Antibody design against an XRE family transcriptional regulator from Limnoglobus roseus

Target: MAAEQFRVTFADKLTALRVESGLTPQQLADKTGVPLATIRRLEAGKNKRSPSWGLVVRLAAGVGVPCRVFSVCWEQEEQAGETR

Starting Fv, with heavy chain (HC) and light chain (LC) each numbered sequentially: VH: QVQLTESGPGLVAPSQSLSITCTVSGFSLSEITVHWVRQPPGKGLEWLVVIFARGKTNYNSALKSRLSISKDNSKSQVFLKMNSLQTDDTAMYYCARQHTFDYWGQGTTLTVSS VL: DIELTQSPATLSVTPGDSVSLSCRASQSIDIDLHWYQQKSHESPRLLIKYADILESGIPSRFSGSGSGTDFTLSINSVETEDFGMYFCQQVYTFPYTFGGGTKLEIK

In silico complex, binder last:
């Protein structure tokens, strides 16, 4: 199926970028002002709701990437999730 | 479907070098992190190295002087090179993806024997 | 390096028994622990991620608990397909490390 070829969830993307940056979840929380519990929930995939754009902007800045690096997650998840 | 497949030489003499390839499908190496892990026969698992989606690497320091990882995103291949092979490098070699290690290849056996 | 100590080394049970497997870390790893099953001549299979999250496609009889240094994998009503090796792995800090494993075998 075409949508499954690019299965990159927000959880996986955030985790990979944080680890690549050498940051613990606590260090990312401190750097971004995002609560640790929120970062843990996002990386665990426990919350399927899309994060707000403001949250994405803060997280992207924290891991040193443009916000658009995360946009592929919504394009893939939106296509898969829209397969109602 | 997500798949990882390792391939390598099988049998190599001590002191030689080896190159093992992980070929992936169902995802893009430009978006996904890949790890190498080995398992000596009848023993546990040893993490070797990671290559991140954007190309940064982190090596197990115990092996760093002998390991090199690279990839070719357009060919969907990750390469592990290991120099100065010894008999205790005999193991099954796996590639796995992401920091959850949610998908693993079937593994390829390396035997280092004179 | 963070050491993970799994116990017991071998656990002999009858299908239908409920069991718990232990993984203890040499320092706190928060919830950054994964559990794997490995059957003979197969690659590892992810069961539980981040201590207590069941991976998609894994039967609900598997569950995980713990945080910090002490972690447990539980199997409620063991089935014949569950026999094999079980490994824990920490992903708290590099190098990532695995426990030595627990063999789950038929009594």
């Amino acid at each position: 199926m075409a949508a499954e070829q690019f299965r990159v969830t927000f959880a996986d993307k955030l985790t990979a970028l944080r680890v690549e940056s050498g940051l613990t979840p606590q260090q990312l929380a401190d750097k971004t002002g995002v609560p640790l519990a929120t970062i843990r929930r996002l990386e665990a995939g426990k919350n399927k709701r899309s994060p707000s754009w403001g949250l994405v902007v803060r997280l992207a800045a924290g891991v040193g990437v443009p916000c658009r690096v995360f946009s592929v997650c919504w394009e893939q998840e939106e296509q898969a999730g829209e397969t109602r | 479907q997500v798949q990882l497949t390792e391939s390598g030489p099988g049998l190599v003499a001590p002191s030689q070098s080896l190159s093992i390839t992980c070929t992936v499908s169902g995802f893009s190496l430009s978006e996904i992190t890949v790890h190498w892990v080995r398992q000596p026969p009848g023993k546990g698992l040893e993490w070797l190295v990671v290559i991140f989606a954007r190309g940064k690497t982190n090596y197990n320091s115990a092996l760093k002087s002998r390991l090199s990882i690279s990839k070719d995103n357009s060919k969907s291949q990750v390469f592990l090179k290991m120099n100065s092979l010894q008999t205790d490098d005999t193991a099954m070699y796996y590639c796995a993806r992401q920091h959850t290690f949610d998908y693993w290849g079937q593994g390829t056996t390396l035997t280092v024997s004179s | 390096d963070i050491e993970l100590t799994q116990s017991p080394a071998t656990l002999s049970v009858t299908p239908g028994d409920s069991v718990s497997l232990s993984c203890r870390a040499s320092q706190s790893i928060d919830i950054d622990l994964h559990w794997y099953q490995q059957k003979s001549h197969e690659s590892p299979r992810l069961l539980i991620k981040y201590a207590d999250i069941l991976e998609s496609g894994i039967p609900s009889r598997f569950s995980g608990s713990g945080s910090g240094t002490d972690f447990t994998l539980s199997i409620n009503s063991v089935e014949t397909e569950d026999f094999g090796m079980y490994f824990c792995q920490q992903v708290y800090t590099f190098p990532y490390t695995f426990g030595g494993g627990t063999k789950l075998e038929i009594k």

All structures and all effects on binding were computed, not measured.

Trial 1. LC Y96V shortened a CDR-L3 residue that grazed target V19. Following this swap, the complex showed greatly impaired predicted binding. No reliable pose emerged. So faint a contact hardly explained the loss; the ring may have supported the neighboring loops.

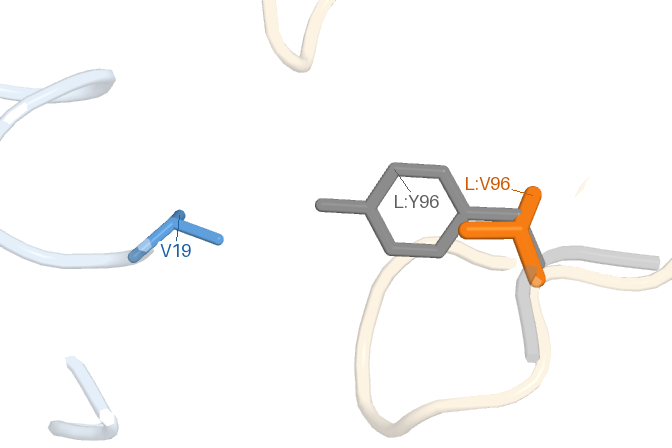
LC Y96V near target V19, with the old side chain gray, the new one orange and target residues blue. Here and below, any dashes link polar atoms that lie close in one sampled model; only those that persist from model to model count as bonds in the text.

Trial 2. HC F52G removed a CDR-H2 ring that lay against target V19 and E20. The swap seemed to help predicted binding and was kept. G52 only brushed E20, and HC K56 lost its hydrogen bond to the E20 backbone. However, the HC A53 backbone now hydrogen-bonded to E20, while HC R54 packed against target L17 and bonded to its backbone. Removing the bulk probably let the loop settle against this helix.

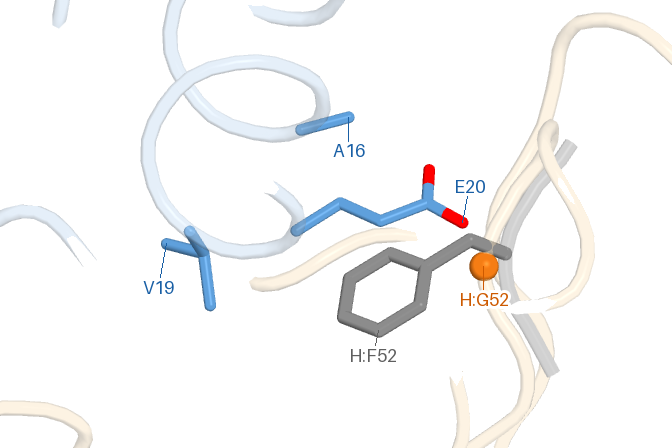
HC F52G with target A16, V19 and E20.

Trial 3. LC Y50W enlarged a CDR-L2 ring resting on target A44. Predicted binding trailed far behind that of the best design so far. W50 touched target T15 and A44 and hydrogen-bonded to the E43 backbone, but the binder shifted and HC R54 left target L17. The larger ring apparently made its contacts at the expense of the overall fit.

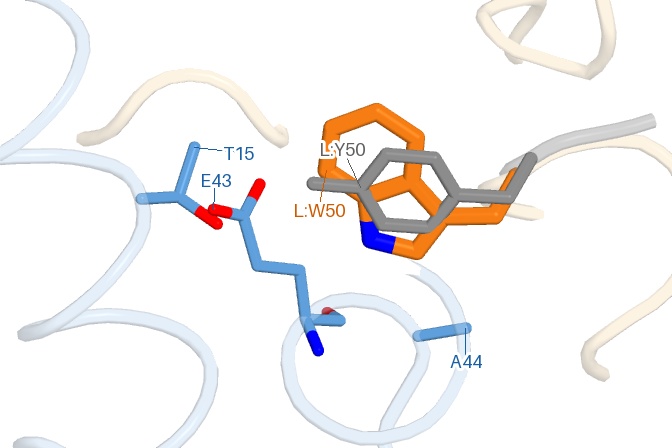
LC Y50W with target T15, E43 and A44.

Trial 4. HC K56H replaced a CDR-H2 lysine that packed against target E20 and hydrogen-bonded to it through its own backbone. With this swap, the binder was expected to bind far less avidly. It had no dependable pose. Histidine, shorter and mostly neutral, may have suited the acidic E20 poorly.

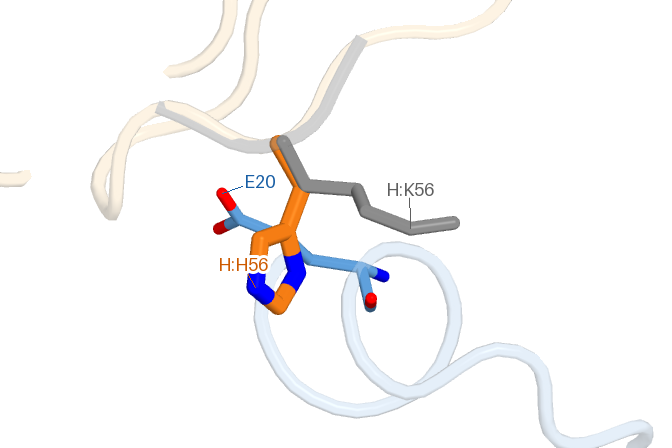
HC K56H laid onto the earlier pose, beside target E20.

Trial 5. HC T33S removed a methyl group from a CDR-H1 residue in faint contact with target A16. Predicted affinity declined sharply, and no convincing pose was found. The contacts did not explain this, though threonine's branching may have steadied the loop.

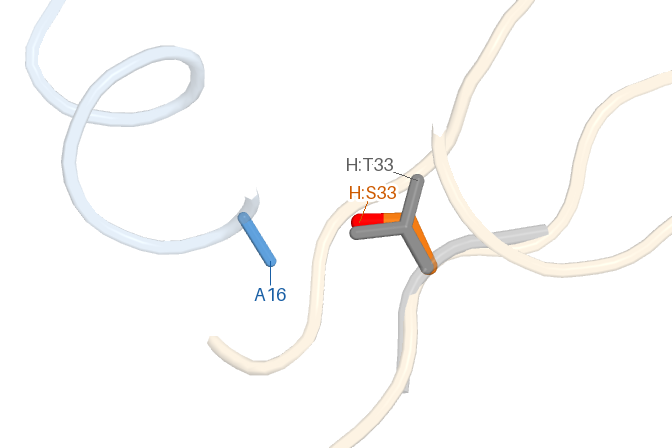
HC T33S beside target A16.

Trial 6. LC Y96I put a branched aliphatic residue in place of the tyrosine grazing target V19. This yielded a much looser predicted binder. It docked differently, and I96 made no lasting target contact. As with valine, hydrophobicity alone seemed unable to replace tyrosine.

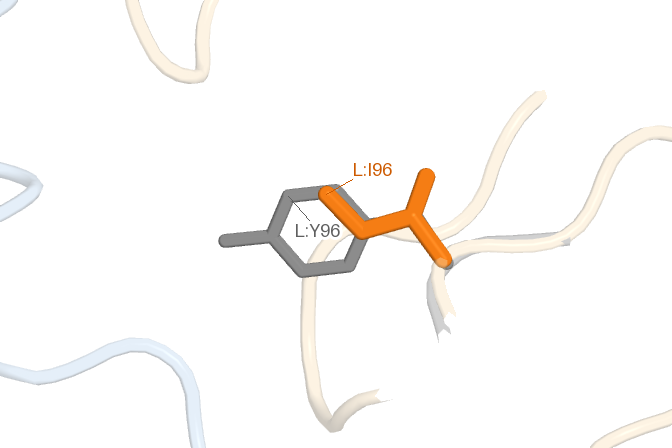
LC Y96I with the old binder laid onto the new pose and no target residue close enough to draw.

Trial 7. LC Y50Q exchanged the ring on target A44 for a flexible amide. Following the swap, predicted binding was essentially unchanged, and Y50 stayed. Q50 skimmed target R40, E43 and A44. HC E31 gained a salt bridge to target K13, while LC D52 lost its bridge to target K46. These changes may have offset each other, and the ring appeared dispensable.

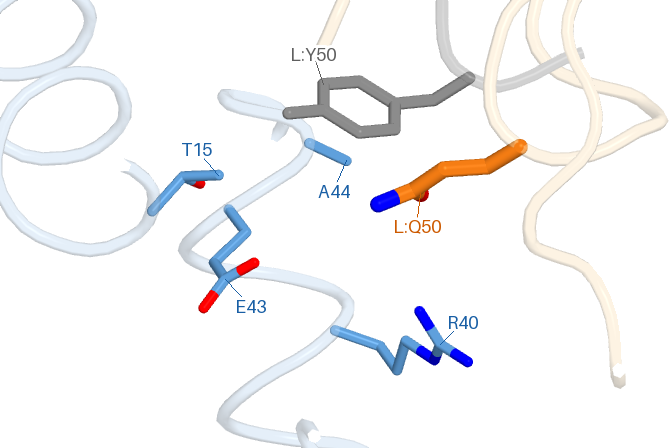
LC Y50Q with target T15, R40, E43 and A44.

Trial 8. HC K56R kept the positive charge of the lysine lying against target E20. The swap seemed to hurt predicted binding badly, leaving no reliable pose. Together with the histidine result, this suggested that lysine's slender shape mattered and that charge was not enough.

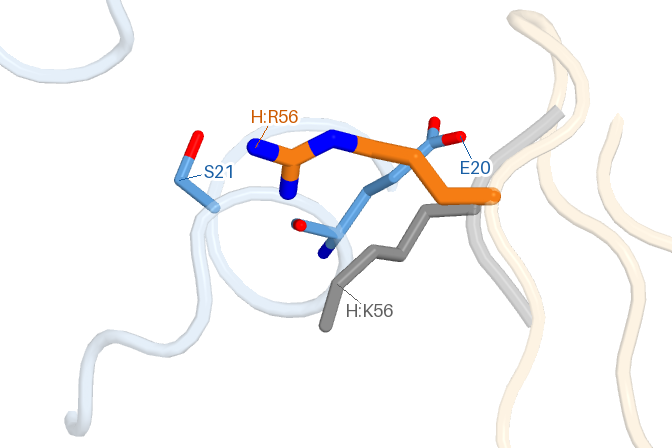
HC K56R laid onto the earlier pose, beside target E20 and S21.

Trial 9. HC A53N added a neutral amide to the CDR-H2 residue whose backbone bonded to target E20. Predicted binding trailed that of the best design so far. The binder took another pose, with N53 just reaching target D12 and T15. The amide perhaps found no partner good enough to hold the original arrangement.

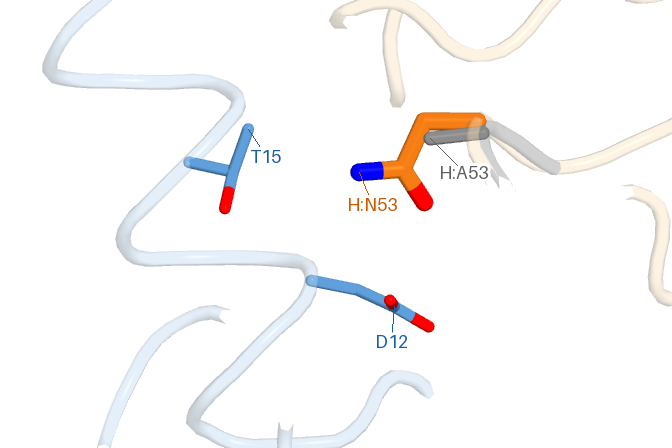
HC A53N with the old binder laid onto the new pose, near target D12 and T15.

Trial 10. HC E31M removed the charge from a CDR-H1 residue that lightly touched target V8 and K13. With this swap, the binder was expected to bind much less avidly, and no pose was dependable. An acid near K13 may have been useful even without a steady salt bridge.

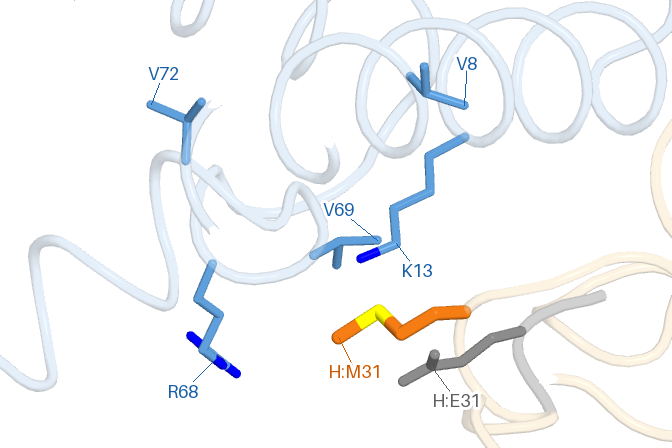
HC E31M with target V8, K13, R68, V69 and V72.

Trial 11. HC A53D placed an acid on the residue whose backbone bonded to target E20. Predicted affinity improved, and the swap was carried forward. D53 kept that bond and formed a salt bridge with target K13, as HC E31 now did too. There were costs: D53 sat near the like-charged E20, HC I32 left target V8, and HC R54 lost its E20 salt bridge and its bond to the L17 backbone. Since the similarly sized asparagine had fared worse, pairing with K13 was the likely benefit.

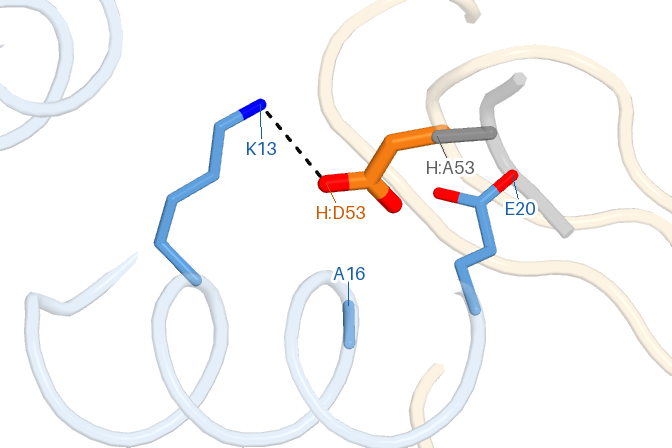
HC A53D with target K13, A16 and E20.

Trial 12. LC Y96M put a flexible chain in place of the ring at the edge of target V19. This yielded a far looser predicted binder. M96 had no stable target contact, and the pose moved, separating HC R54 from target L17 and breaking the HC K56 backbone bond to E20. Again, tyrosine seemed to position other parts of the binding site.

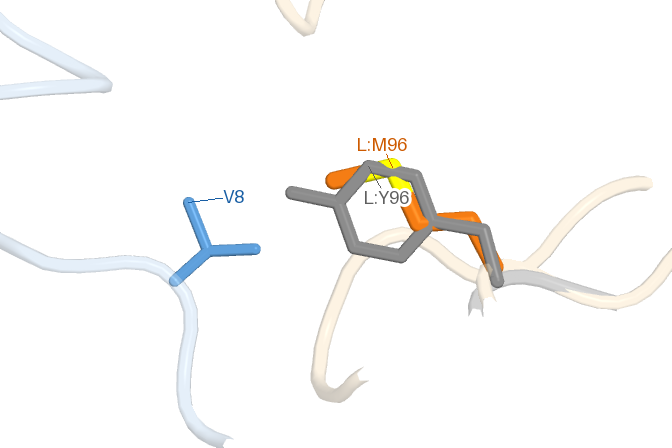
LC Y96M with the old binder laid onto the new pose, near target V8.

Trial 13. LC D30N neutralized a CDR-L1 aspartate that formed a salt bridge with target R40. Following the swap, the complex showed severely impaired predicted binding. The binder docked differently, with N30 only brushing target E75. The two side chains are nearly alike in shape, so the charge probably anchored this loop.

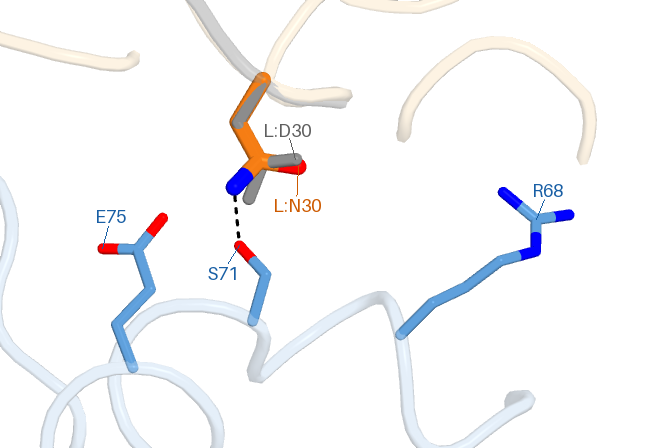
LC D30N with the old binder laid onto the new pose, near target R68, S71 and E75.

Trial 14. HC E31Y + HC D102Y replaced two acids, the first paired with target K13 and the second, in CDR-H3, close to the like-charged target D12. The pair seemed to hurt predicted binding greatly and gave no trustworthy pose. Losing the K13 bridge may have outweighed any relief of repulsion, but neither swap could be blamed individually.

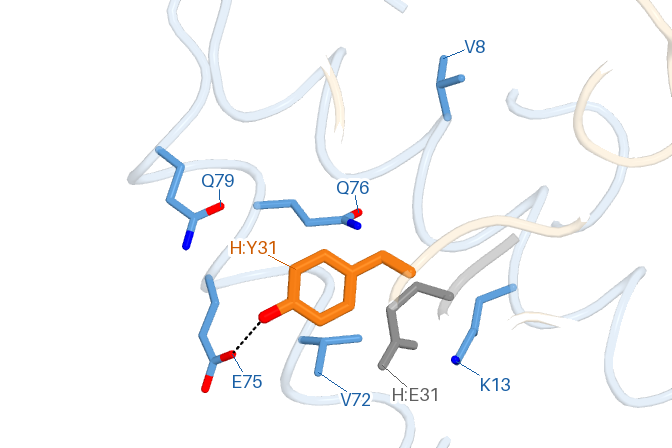
HC E31Y with target V8, K13, V72, E75, Q76 and Q79.

Trial 15. HC E31D + LC I53V shortened both the acid paired with target K13 and a CDR-L2 residue lying against target A44 and K46. Predicted binding surpassed that of the best design so far, and both swaps were kept. D31 retained the bridge and packed against target V8 and V72, while V53 held only K46. The HC S30 backbone gained a hydrogen bond to K13, and HC D53 no longer sat close to the E20 charge. A snugger fit around K13 was plausible, though the two swaps' contributions could not be separated.

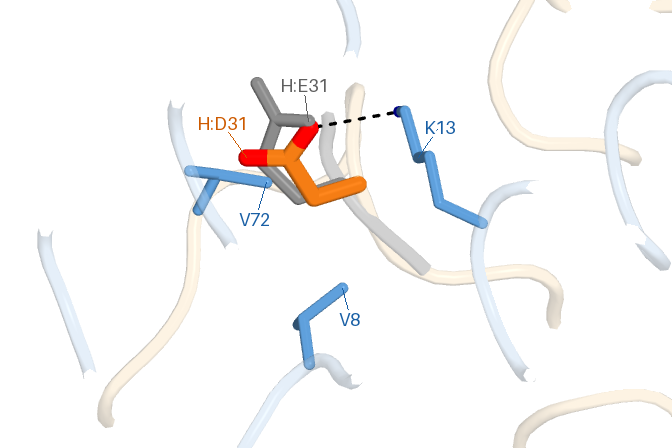
HC E31D with target V8, K13 and V72.

Trial 16. LC D52S removed the CDR-L2 acid paired with target K46. With this swap, the binder was expected to bind far less avidly. S52 made no steady contact, and as the pose shifted, LC V53 left K46 and HC D31 left target V8. The charge probably helped hold the binder in place, although trial 7 had lost this bridge without a net cost.

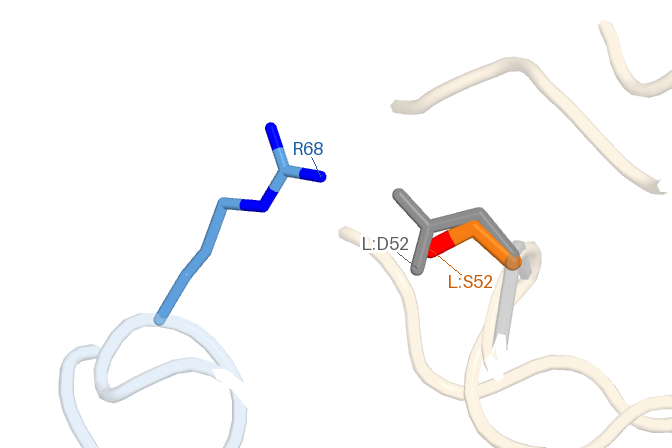
LC D52S with the old binder laid onto the new pose, near target R68.

Trial 17. HC G55D added an acid to a CDR-H2 glycine whose backbone bonded to target E20. Predicted affinity declined steeply. D55 held no lasting contact, the HC K56 backbone bond to E20 disappeared, and HC S30 and D31 lost their contacts with target K13 and V8, respectively. Repulsion from E20, or the loss of a turn that only glycine adopts easily, could have been responsible.

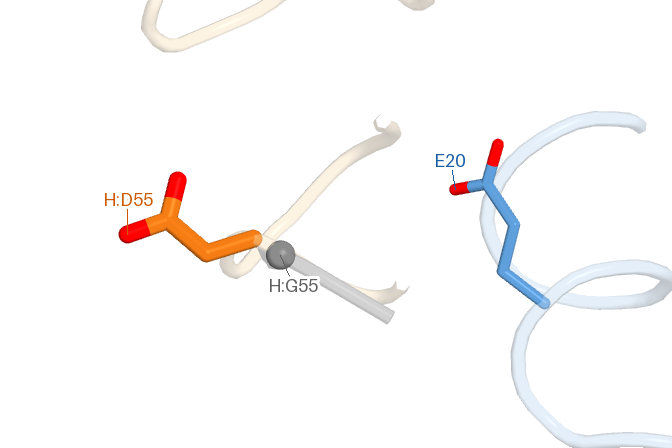
HC G55D beside target E20.

The best design overall carried HC E31D + HC F52G + HC A53D + LC I53V. It had a confidently modelled interface and far better predicted binding than the starting Fv.

Final sequence: VH: QVQLTESGPGLVAPSQSLSITCTVSGFSLSDITVHWVRQPPGKGLEWLVVIGDRGKTNYNSALKSRLSISKDNSKSQVFLKMNSLQTDDTAMYYCARQHTFDYWGQGTTLTVSS VL: DIELTQSPATLSVTPGDSVSLSCRASQSIDIDLHWYQQKSHESPRLLIKYADVLESGIPSRFSGSGSGTDFTLSINSVETEDFGMYFCQQVYTFPYTFGGGTKLEIK

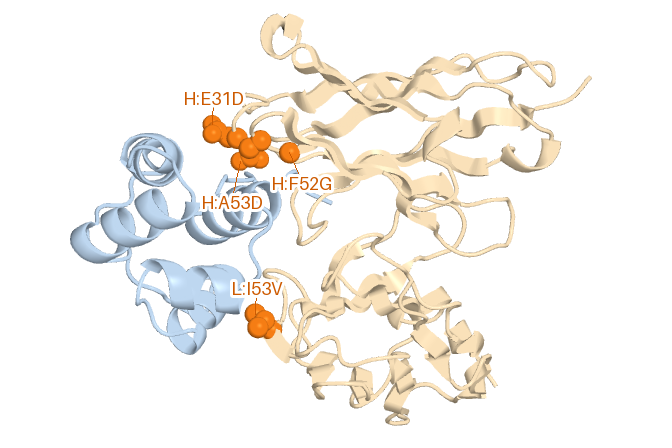
The final complex, with the target pale blue, the binder pale orange and side chains that differ from the start as orange spheres.

The predictions favored acids facing the target's basic residues: HC D31 and D53 at K13, LC D30 and D32 at R40, and LC D52 at K46. Around target E20 they favored a CDR-H2 able to hydrogen-bond through its backbone, with glycine at HC 52 and 55 and lysine at HC 56. Packing completed the modelled interface, with HC F27 on target F6, R7 and V8, HC R54 on L17 and V65, HC H99 on T15, A16 and V19, and LC F94 on V19.

The predictions argued against neutralizing the acids at HC 31, LC 30 or LC 52, adding an acid at HC 55, or enlarging LC 50 to tryptophan, although glutamine was tolerated there. They also favored keeping LC Y96 and HC T33, which hardly touched the target yet tolerated none of the swaps tried.